The target is an HTH marR-type domain-containing protein.

Target sequence: MTRTYKEVINEMNRAYTELYILLFQDLKDEFGLTGQQESMLFHINLNENTTANHIATTFNISKSAVSQVLSKLEKQKMISKQVNPNNKREYFLTLGPNGSKYIERLSELDDVLIEKYFSKIDIEALQQMTDTLTKINKVILEEKQKALDCNE

Starting minibinder: MLSEEEEIEVFEEFFIALGEVIEKAKEKGYSPSETLIFAFELFQMFKKHIENDVEEDFDEYLNMV

This is the structural model for those sequences.
């Protein structure tokens, strides 16, 4: 029985959603961050002394949109602001107490994922998943190139 | 409602974007959990596009990864 691309990706989406719920539902229930909030929090964690202007440039979104998300994150104590001593109209952004807690919880989950869960799965099976994803991307790119060549 | 050909194009864009999330996560040093969170957003964007005919811009999202 031949499966379609639609069937395959829907099954992958369902499986990934179930995995996400198993791993992250407690974090989502406790913190309730949107995807955009999470993206900015992760950026702030990795980029010491970043600013709203740096985020707006990096994310290619308006300063107003950045400011609205940062205000919510600050109200939730996920981030803190410190005046830039060299430009008093600018704030450096750092993790706040709840932001640090969130990042620590993710670090603990990473340890569990690698050492407790993935160690119980045959490494050959994990390698086969990686090889399959790589092959899928290669086939898609090759088929797009063949379509371009045929349309000459 | 998307045609079958349009669904294939969204599927192709989704897989390319997923590979880019993985590459960006490596470059920036995101943890496994952070990478899974970014990938989850792509799956939700794909689902919205396919099921609800809600156009999603994967390239715009990748700027935030």
């Amino acid at each position: 029985m031949t499966r379609t691309y639609k069937e395959v990706i829907n099954e992958m989406n369902r499986a990934y959603t179930e995995l996400y719920i198993l791993l992250f539902q407690d974090l989502k229930d406790e913190f309730g961050l949107t995807g955009q909030q999470e993206s900015m929090l992760f950026h702030i964690n990795l980029n010491e002394n970043t600013t709203a202007n740096h985020i707006a440039t990096t994310f290619n979104i308006s300063k107003s949109a950045v400011s609205q998300v940062l205000s919510k994150l600050e109200k939730q104590k996920m981030i803190s602001k410190q005046v830039n001593p060299n430009n008093k109209r600018e704030y450096f952004l750092t993790l706040g107490p709840n932001g640090s807690k969130y990042i620590e919880r993710l670090s603990e989950l990473d340890d569990v994922l690698i050492e407790k869960y993935f160690s119980k799965i045959d490494i050959e099976a994990l390698q086969q998943m990686t090889d399959t994803l790589t092959k899928i991307n290669k086939v898609i790119l090759e088929e797009k190139q063949k379509a371009l060549d045929c349309n000459e | 409602m998307l045609s079958e050909e349009e669904e294939i194009e969204v599927f192709e864009e989704f897989f390319i974007a997923l590979g880019e999330v993985i590459e960006k996560a490596k470059e920036k040093g995101y943890s496994p959990s952070e990478t899974l969170i970014f990938a989850f957003e792509l799956f939700q964007m794909f689902k919205k596009h396919i099921e609800n005919d809600v156009e999603e811009d994967f390239d715009e999202y990748l700027n935030m990864v």

All structures and binding effects described here are computed predictions that have not been tested in the laboratory.

## Trial 1

What happens when the binder takes F to Y at position 14, S to T at 33 and F to Y at 40?

It comes out behind the starting design in the prediction, so the start remains the reference. Originally, in helix 2, binder S33 hydrogen-bonds to target D110 and F40 rests against target Y16, T17 and Y20; F14 in helix 1 has no steady partner. These replacements are chemically mild, but the variant cannot be placed reliably, leaving the setback unexplained.

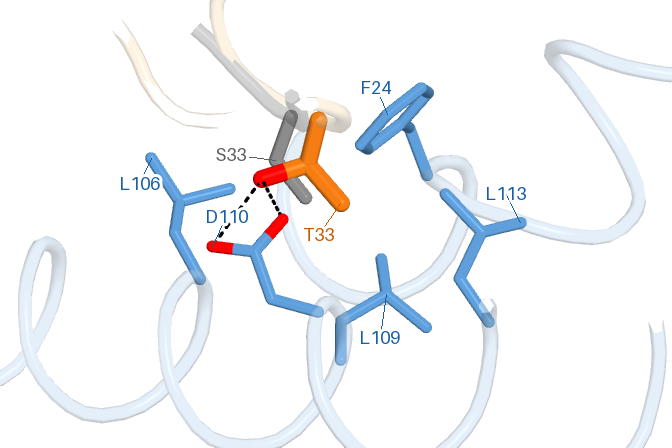
S to T at position 33 near target F24, L106 and D110, with the old side chain gray, the new one orange and target residues blue. These views use one predicted model apiece and draw its polar contacts as dashes; a bond that most other predictions lack is treated as absent in the text.

## Trial 2

How do E to Y at position 7, F to H at 11 and Q to N at 44 fare?

They come out behind in the prediction, with an uncertain binding arrangement. In helix 1, the reference's E7 forms a salt bridge with target K6 and its F11 covers target Y5 and I9, while its Q44 only grazes the target. Removing the charge and making the ring more polar could both matter.

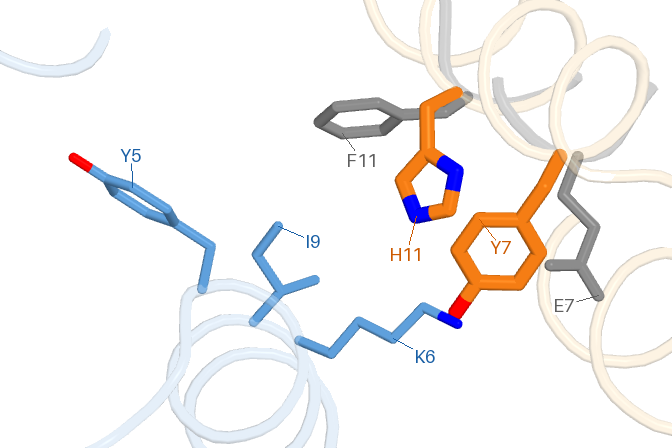
F to H at position 11 and E to Y at 7, near target Y5, K6 and I9.

## Trial 3

What follows from E to L at position 12, F to Y at 14 and F to P at 43?

The prediction is about level, and the reference stays. Binder L12 loses the salt bridge to target K144, and Y14 finds no steady partner. Binder P43 keeps contact with target N13 and Y16 but loses M12. New contacts from binder S33 and I37 may offset these losses.

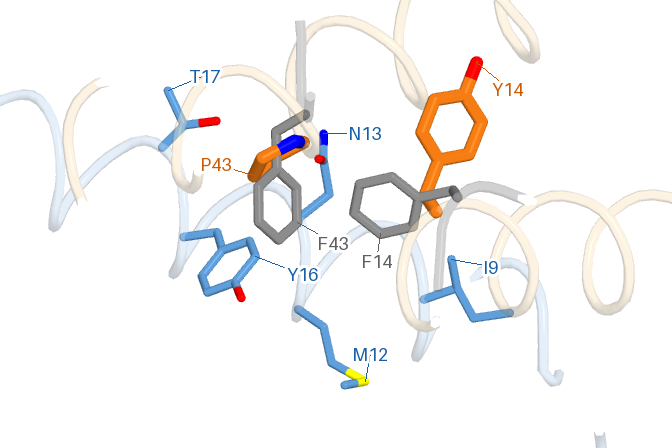
F to P at position 43 and F to Y at 14, near target M12, N13 and Y16.

## Trial 4

Where do Y to D at position 30, S to K at 33 and Q to N at 44 leave the design?

Far behind in the prediction, without a dependable placement. The reference's loop residue Y30 leans on target L46, and its S33 sits against target F24, L106 and D110. Aspartate is a poor partner for leucine, and lysine may be too long for the serine's site, despite the nearby negative charge.

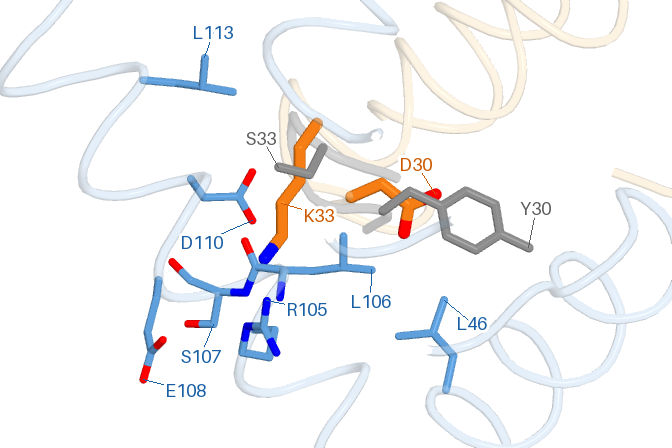
S to K at position 33 and Y to D at 30, overlaid on the earlier pose near target L46, L106 and D110.

## Trial 5

What is the effect of F to L at position 15, S to T at 33 and L to M at 36?

The variant comes out far behind in the prediction. In the reference, F15 in helix 1 spans target I9, M12, L133, I136 and I140, and L36 in helix 2 meets target Y16 and F24. Leucine might cover less of the first patch, but no reliable complex emerges to show this.

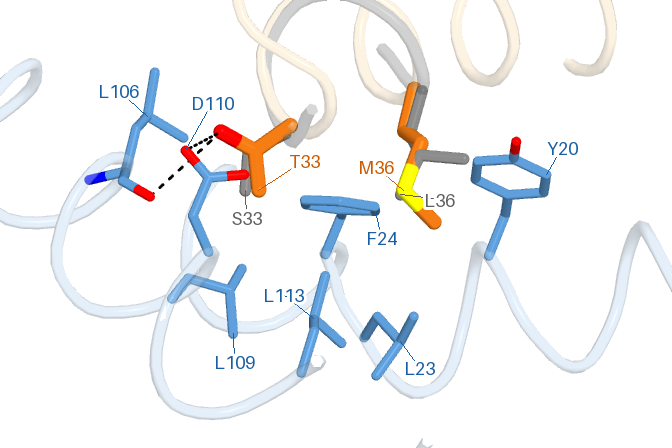
S to T at position 33 and L to M at 36, near target L23, F24 and D110.

## Trial 6

How does the binder respond to E to Q at position 12, G to P at 29 and I to K at 37?

It falls far behind in the prediction, and its placement becomes uncertain. The reference's I37 nestles among target F24, F42 and L106, where burying a charge is probably costly. Glutamine also removes the charge facing target K144, and proline stiffens a binder loop, so the cause may be shared.

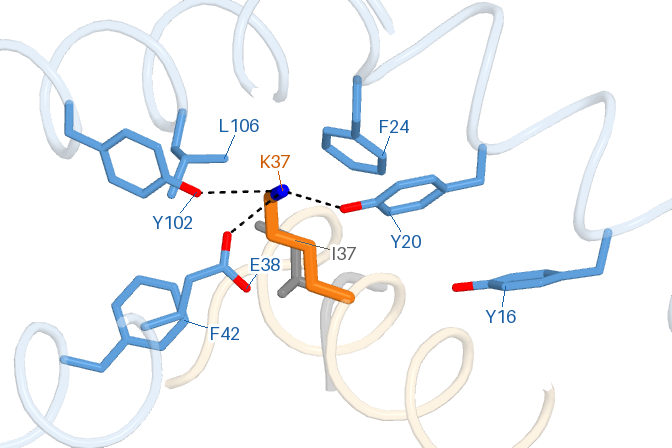
I to K at position 37, near target F24, F42 and L106.

## Trial 7

What comes of F to W at position 11, A to G at 39 and F to Q at 46?

The predicted result is roughly a tie, leaving the reference in place. Binder W11 keeps target I9 and exchanges Y5 for N13, while G39 gives up a faint touch on target Y16. Binder Q46 trades nonpolar contact with target I9 for a hydrogen bond to N13, as binder F43 loses its own. These exchanges may cancel out.

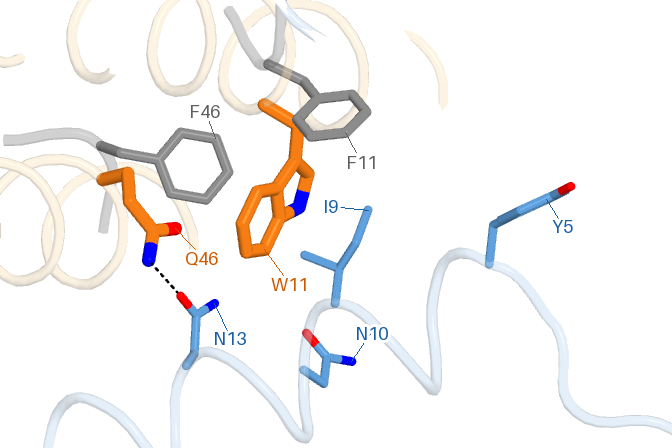
F to W at position 11 and F to Q at 46, near target I9 and N13.

## Trial 8

What about F to Y at position 14, F to L at 15 and M to Y at 64?

This combination comes out behind in the prediction. Binder L15 gains a backbone hydrogen bond with target N137 but retains only I140 from the broad hydrophobic patch, and Y14 still has no steady partner. In helix 3, binder Y64 adds a hydrogen bond to target Q36 and reaches S39 and I61, yet the wider contact does not bring an overall gain.

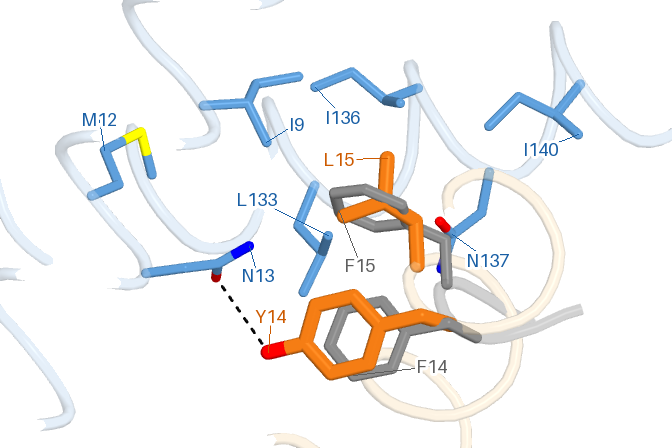
F to L at position 15 and F to Y at 14, near target I9, N137 and I140.

## Trial 9

How do E to L at position 12, K to W at 28 and F to K at 43 turn out?

They finish behind in the prediction, with no trustworthy arrangement. Leucine cannot keep the reference's salt bridge to target K144, and lysine puts a charge where a ring met target M12, N13 and Y16. Binder K28 only brushed target L46. Trial 3 tolerated L12, which casts some suspicion on the other two replacements.

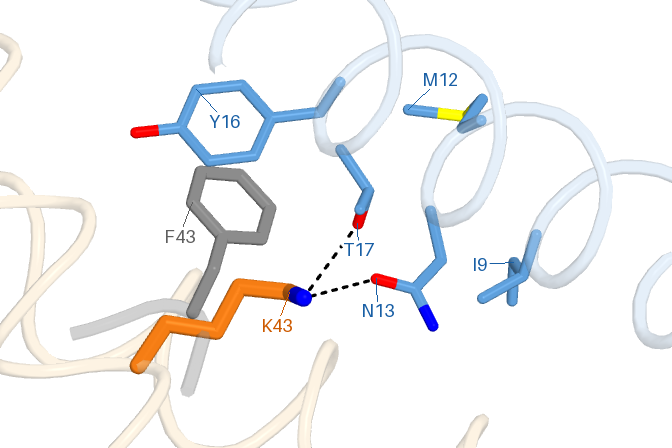
F to K at position 43, near target M12, N13 and Y16.

## Trial 10

What happens with F to Y at position 11, L to M at 36 and F to Y at 40?

The design comes out ahead in the prediction and becomes the reference. Binder M36 keeps target F24 and its backbone hydrogen bond with Y16, and its longer, flexible side chain now reaches L19 and L23. Binder Y40 keeps the same partners, while Y11 holds target I9 but loses Y5. Better hydrophobic filling is plausible, although M36 and Y40 each appeared in an earlier setback.

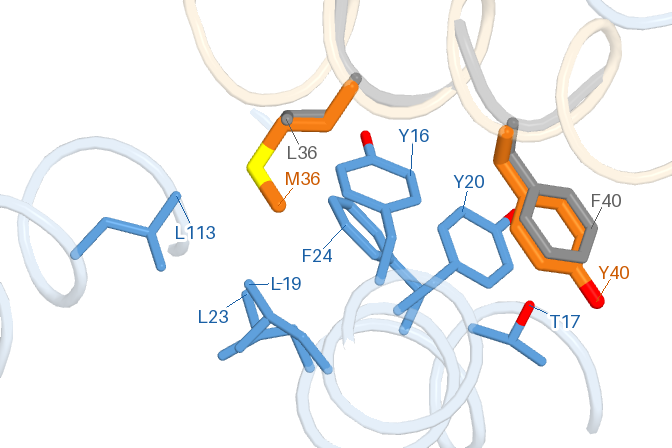
L to M at position 36 and F to Y at 40, near target Y16, L19, Y20 and L23.

## Trial 11

Where do Y to W at position 11, E to I at 12 and Y to F at 40 lead?

The prediction puts this variant far behind. Binder W11 regains target Y5 and F40 keeps the same neighbors, but I12 loses the salt bridge to target K144, and binder Q44 loses a hydrogen bond to target T17. These polar losses may contribute, though trial 3 lost that bridge without an overall penalty.

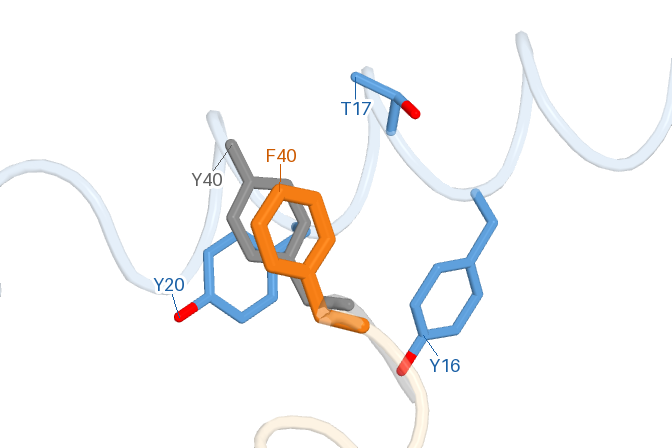
Y to F at position 40, near target Y16, T17 and Y20.

## Trial 12

What do I to D at position 8, F to L at 43 and M to T at 64 do together?

They come out ahead in the prediction, and all three enter the reference. In helix 1, D8 turns a position with no steady contact into a salt bridge with target K6. The smaller binder residues give up some contact: L43 loses target M12, and T64 keeps F59 but loses Q36. The added charge pairing may outweigh this.

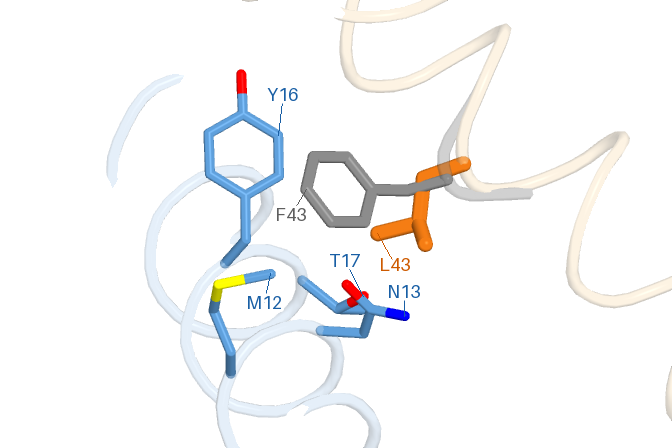
F to L at position 43, near target M12, N13 and Y16.

## Trial 13

How does the design fare with F to L at position 15, E to Q at 34 and E to N at 41?

It moves ahead in the prediction, giving a new reference. Binder L15 touches target I9 and I140, losing M12, L133 and I136, while Q34 stays against target F42. Binder N41, in helix 2, hydrogen-bonds to target E38. Removing two negative charges near that glutamate may help; L15 accompanied two earlier setbacks, so its own value is unclear.

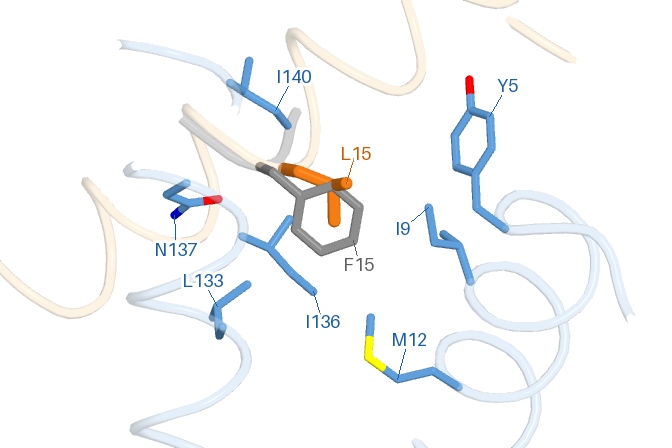
F to L at position 15, near target I9, M12 and I140.

## Trial 14

What results from D to N at position 8, L to D at 18 and Q to N at 34?

The variant lands far behind in the prediction and cannot be positioned with confidence. Binder N8 lacks the charge that paired with target K6, D18 puts a charge where leucine met target L133, and N34 shortens the side chain resting on target F42. Any of these could contribute.

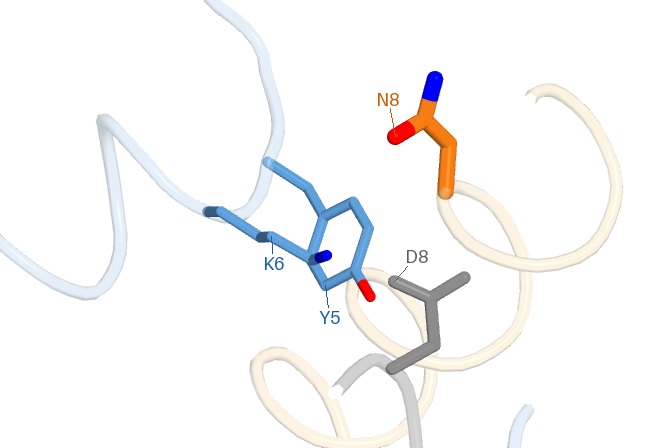
D to N at position 8, overlaid on the earlier pose near target Y5 and K6.

## Trial 15

What follows F to Y at position 14, P to L at 32 and S to T at 33?

This set comes out ahead in the prediction and is carried into the reference. At the start of helix 2, proline only skimmed the target, whereas L32 reaches target L113 and F118 and makes a backbone hydrogen bond to D110. Leucine has the backbone NH that proline lacks. Binder T33 preserves serine's hydrogen bonds and adds packing against target L106 and D110, while Y14 gains a hydrogen bond to target N13. Y14 and T33 both appeared in earlier setbacks, suggesting that context matters.

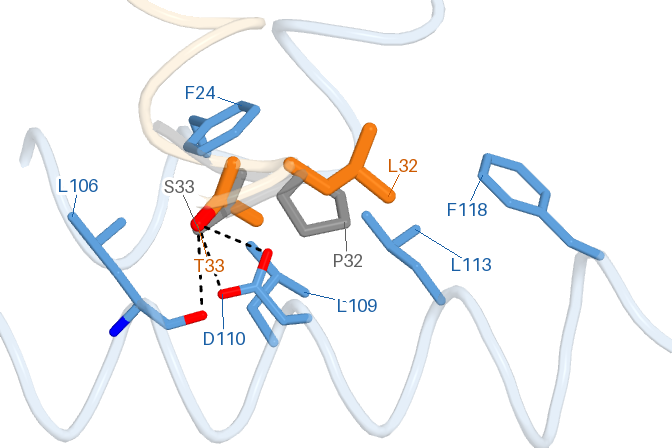
S to T at position 33 and P to L at 32, near target D110, L113 and F118.

## Trial 16

How do E to M at position 4, I to V at 37 and L to F at 43 compare with the reference?

They come out behind in the prediction. Binder V37, a carbon smaller than isoleucine, loses target Y20 and L106, possibly leaving that hydrophobic site underfilled. Binder M4 still only grazes target K6, and F43, like leucine, meets just target N13.

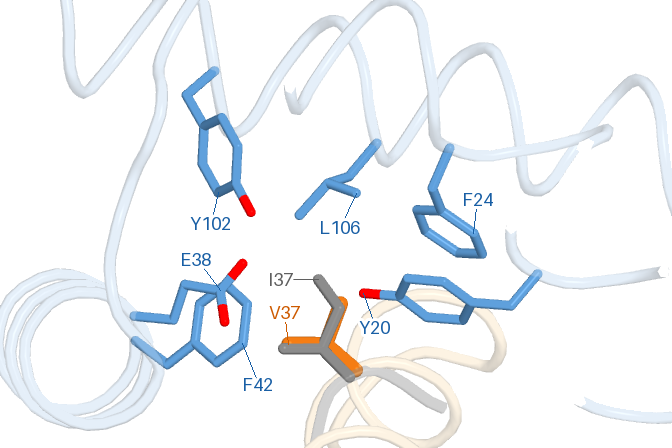
I to V at position 37, near target Y20, F24, F42 and L106.

## Trial 17

What happens with K to R at position 28, Y to R at 30 and L to Y at 43?

The prediction places the variant behind, so the reference stands. Binder R30 hydrogen-bonds to the backbone of target F42 but gives up tyrosine's packing against F42 and L46, perhaps a poor trade on a nonpolar surface. Binder R28 and Y43 add no new partners.

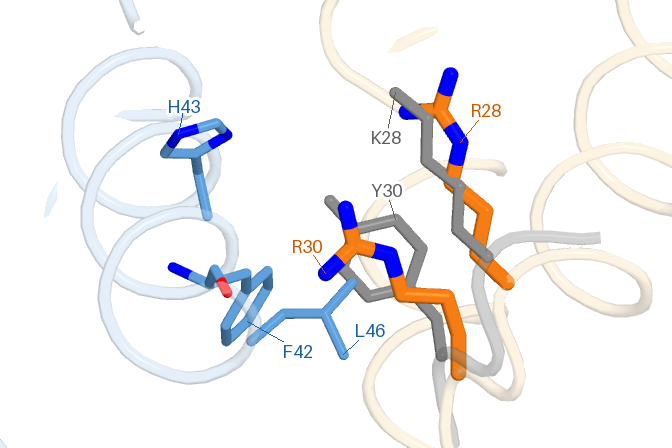
Y to R at position 30 and K to R at 28, near target F42, H43 and L46.

## What the target favors

The best design is that of trial 15, which also carries the replacements from trials 10, 12 and 13. It comes out far ahead of the start in the prediction, with a confidently modeled interface.

Final sequence: MLSEEEEDEVYEEYLIALGEVIEKAKEKGYSLTQTMIFAYNLLQMFKKHIENDVEEDFDEYLNTV

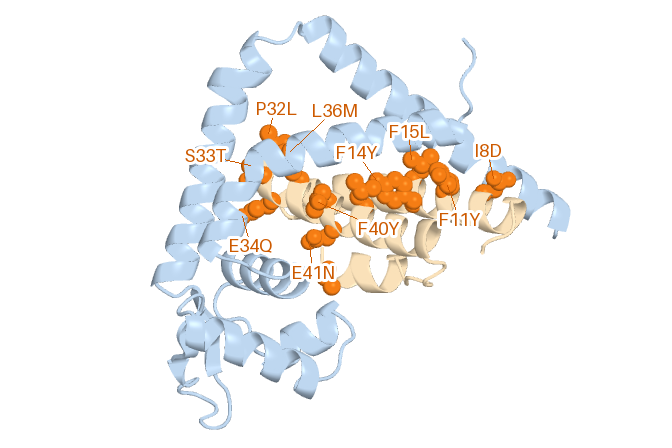
The final complex, with the target pale blue, the binder pale orange and side chains that differ from the start as orange spheres.

Because replacements came in groups, preferences at single positions are inferences. The predictions favor a largely hydrophobic helix 2 on the binder: L32 against target L113 and F118, M36 against L19, L23 and F24, I37 among Y20, F24, F42 and L106, and Y40 along Y16, T17 and Y20. A small hydroxyl side chain at binder position 33 suits target D110, and an aromatic ring at 30 suits F42 and L46.

On helix 1, they favor acidic residues at binder positions 7 and 8 for target K6, and perhaps at 12 for K144. Tyrosines at 11 and 14 offer hydrogen bonds to target N10 and N13, while nonpolar side chains at 15 and 16 cover I140.

The predictions discourage charges at binder positions 18, 30, 33, 37 and 43, and a smaller side chain at 37. Extra bulk at 43 or 64 brings no evident predicted benefit.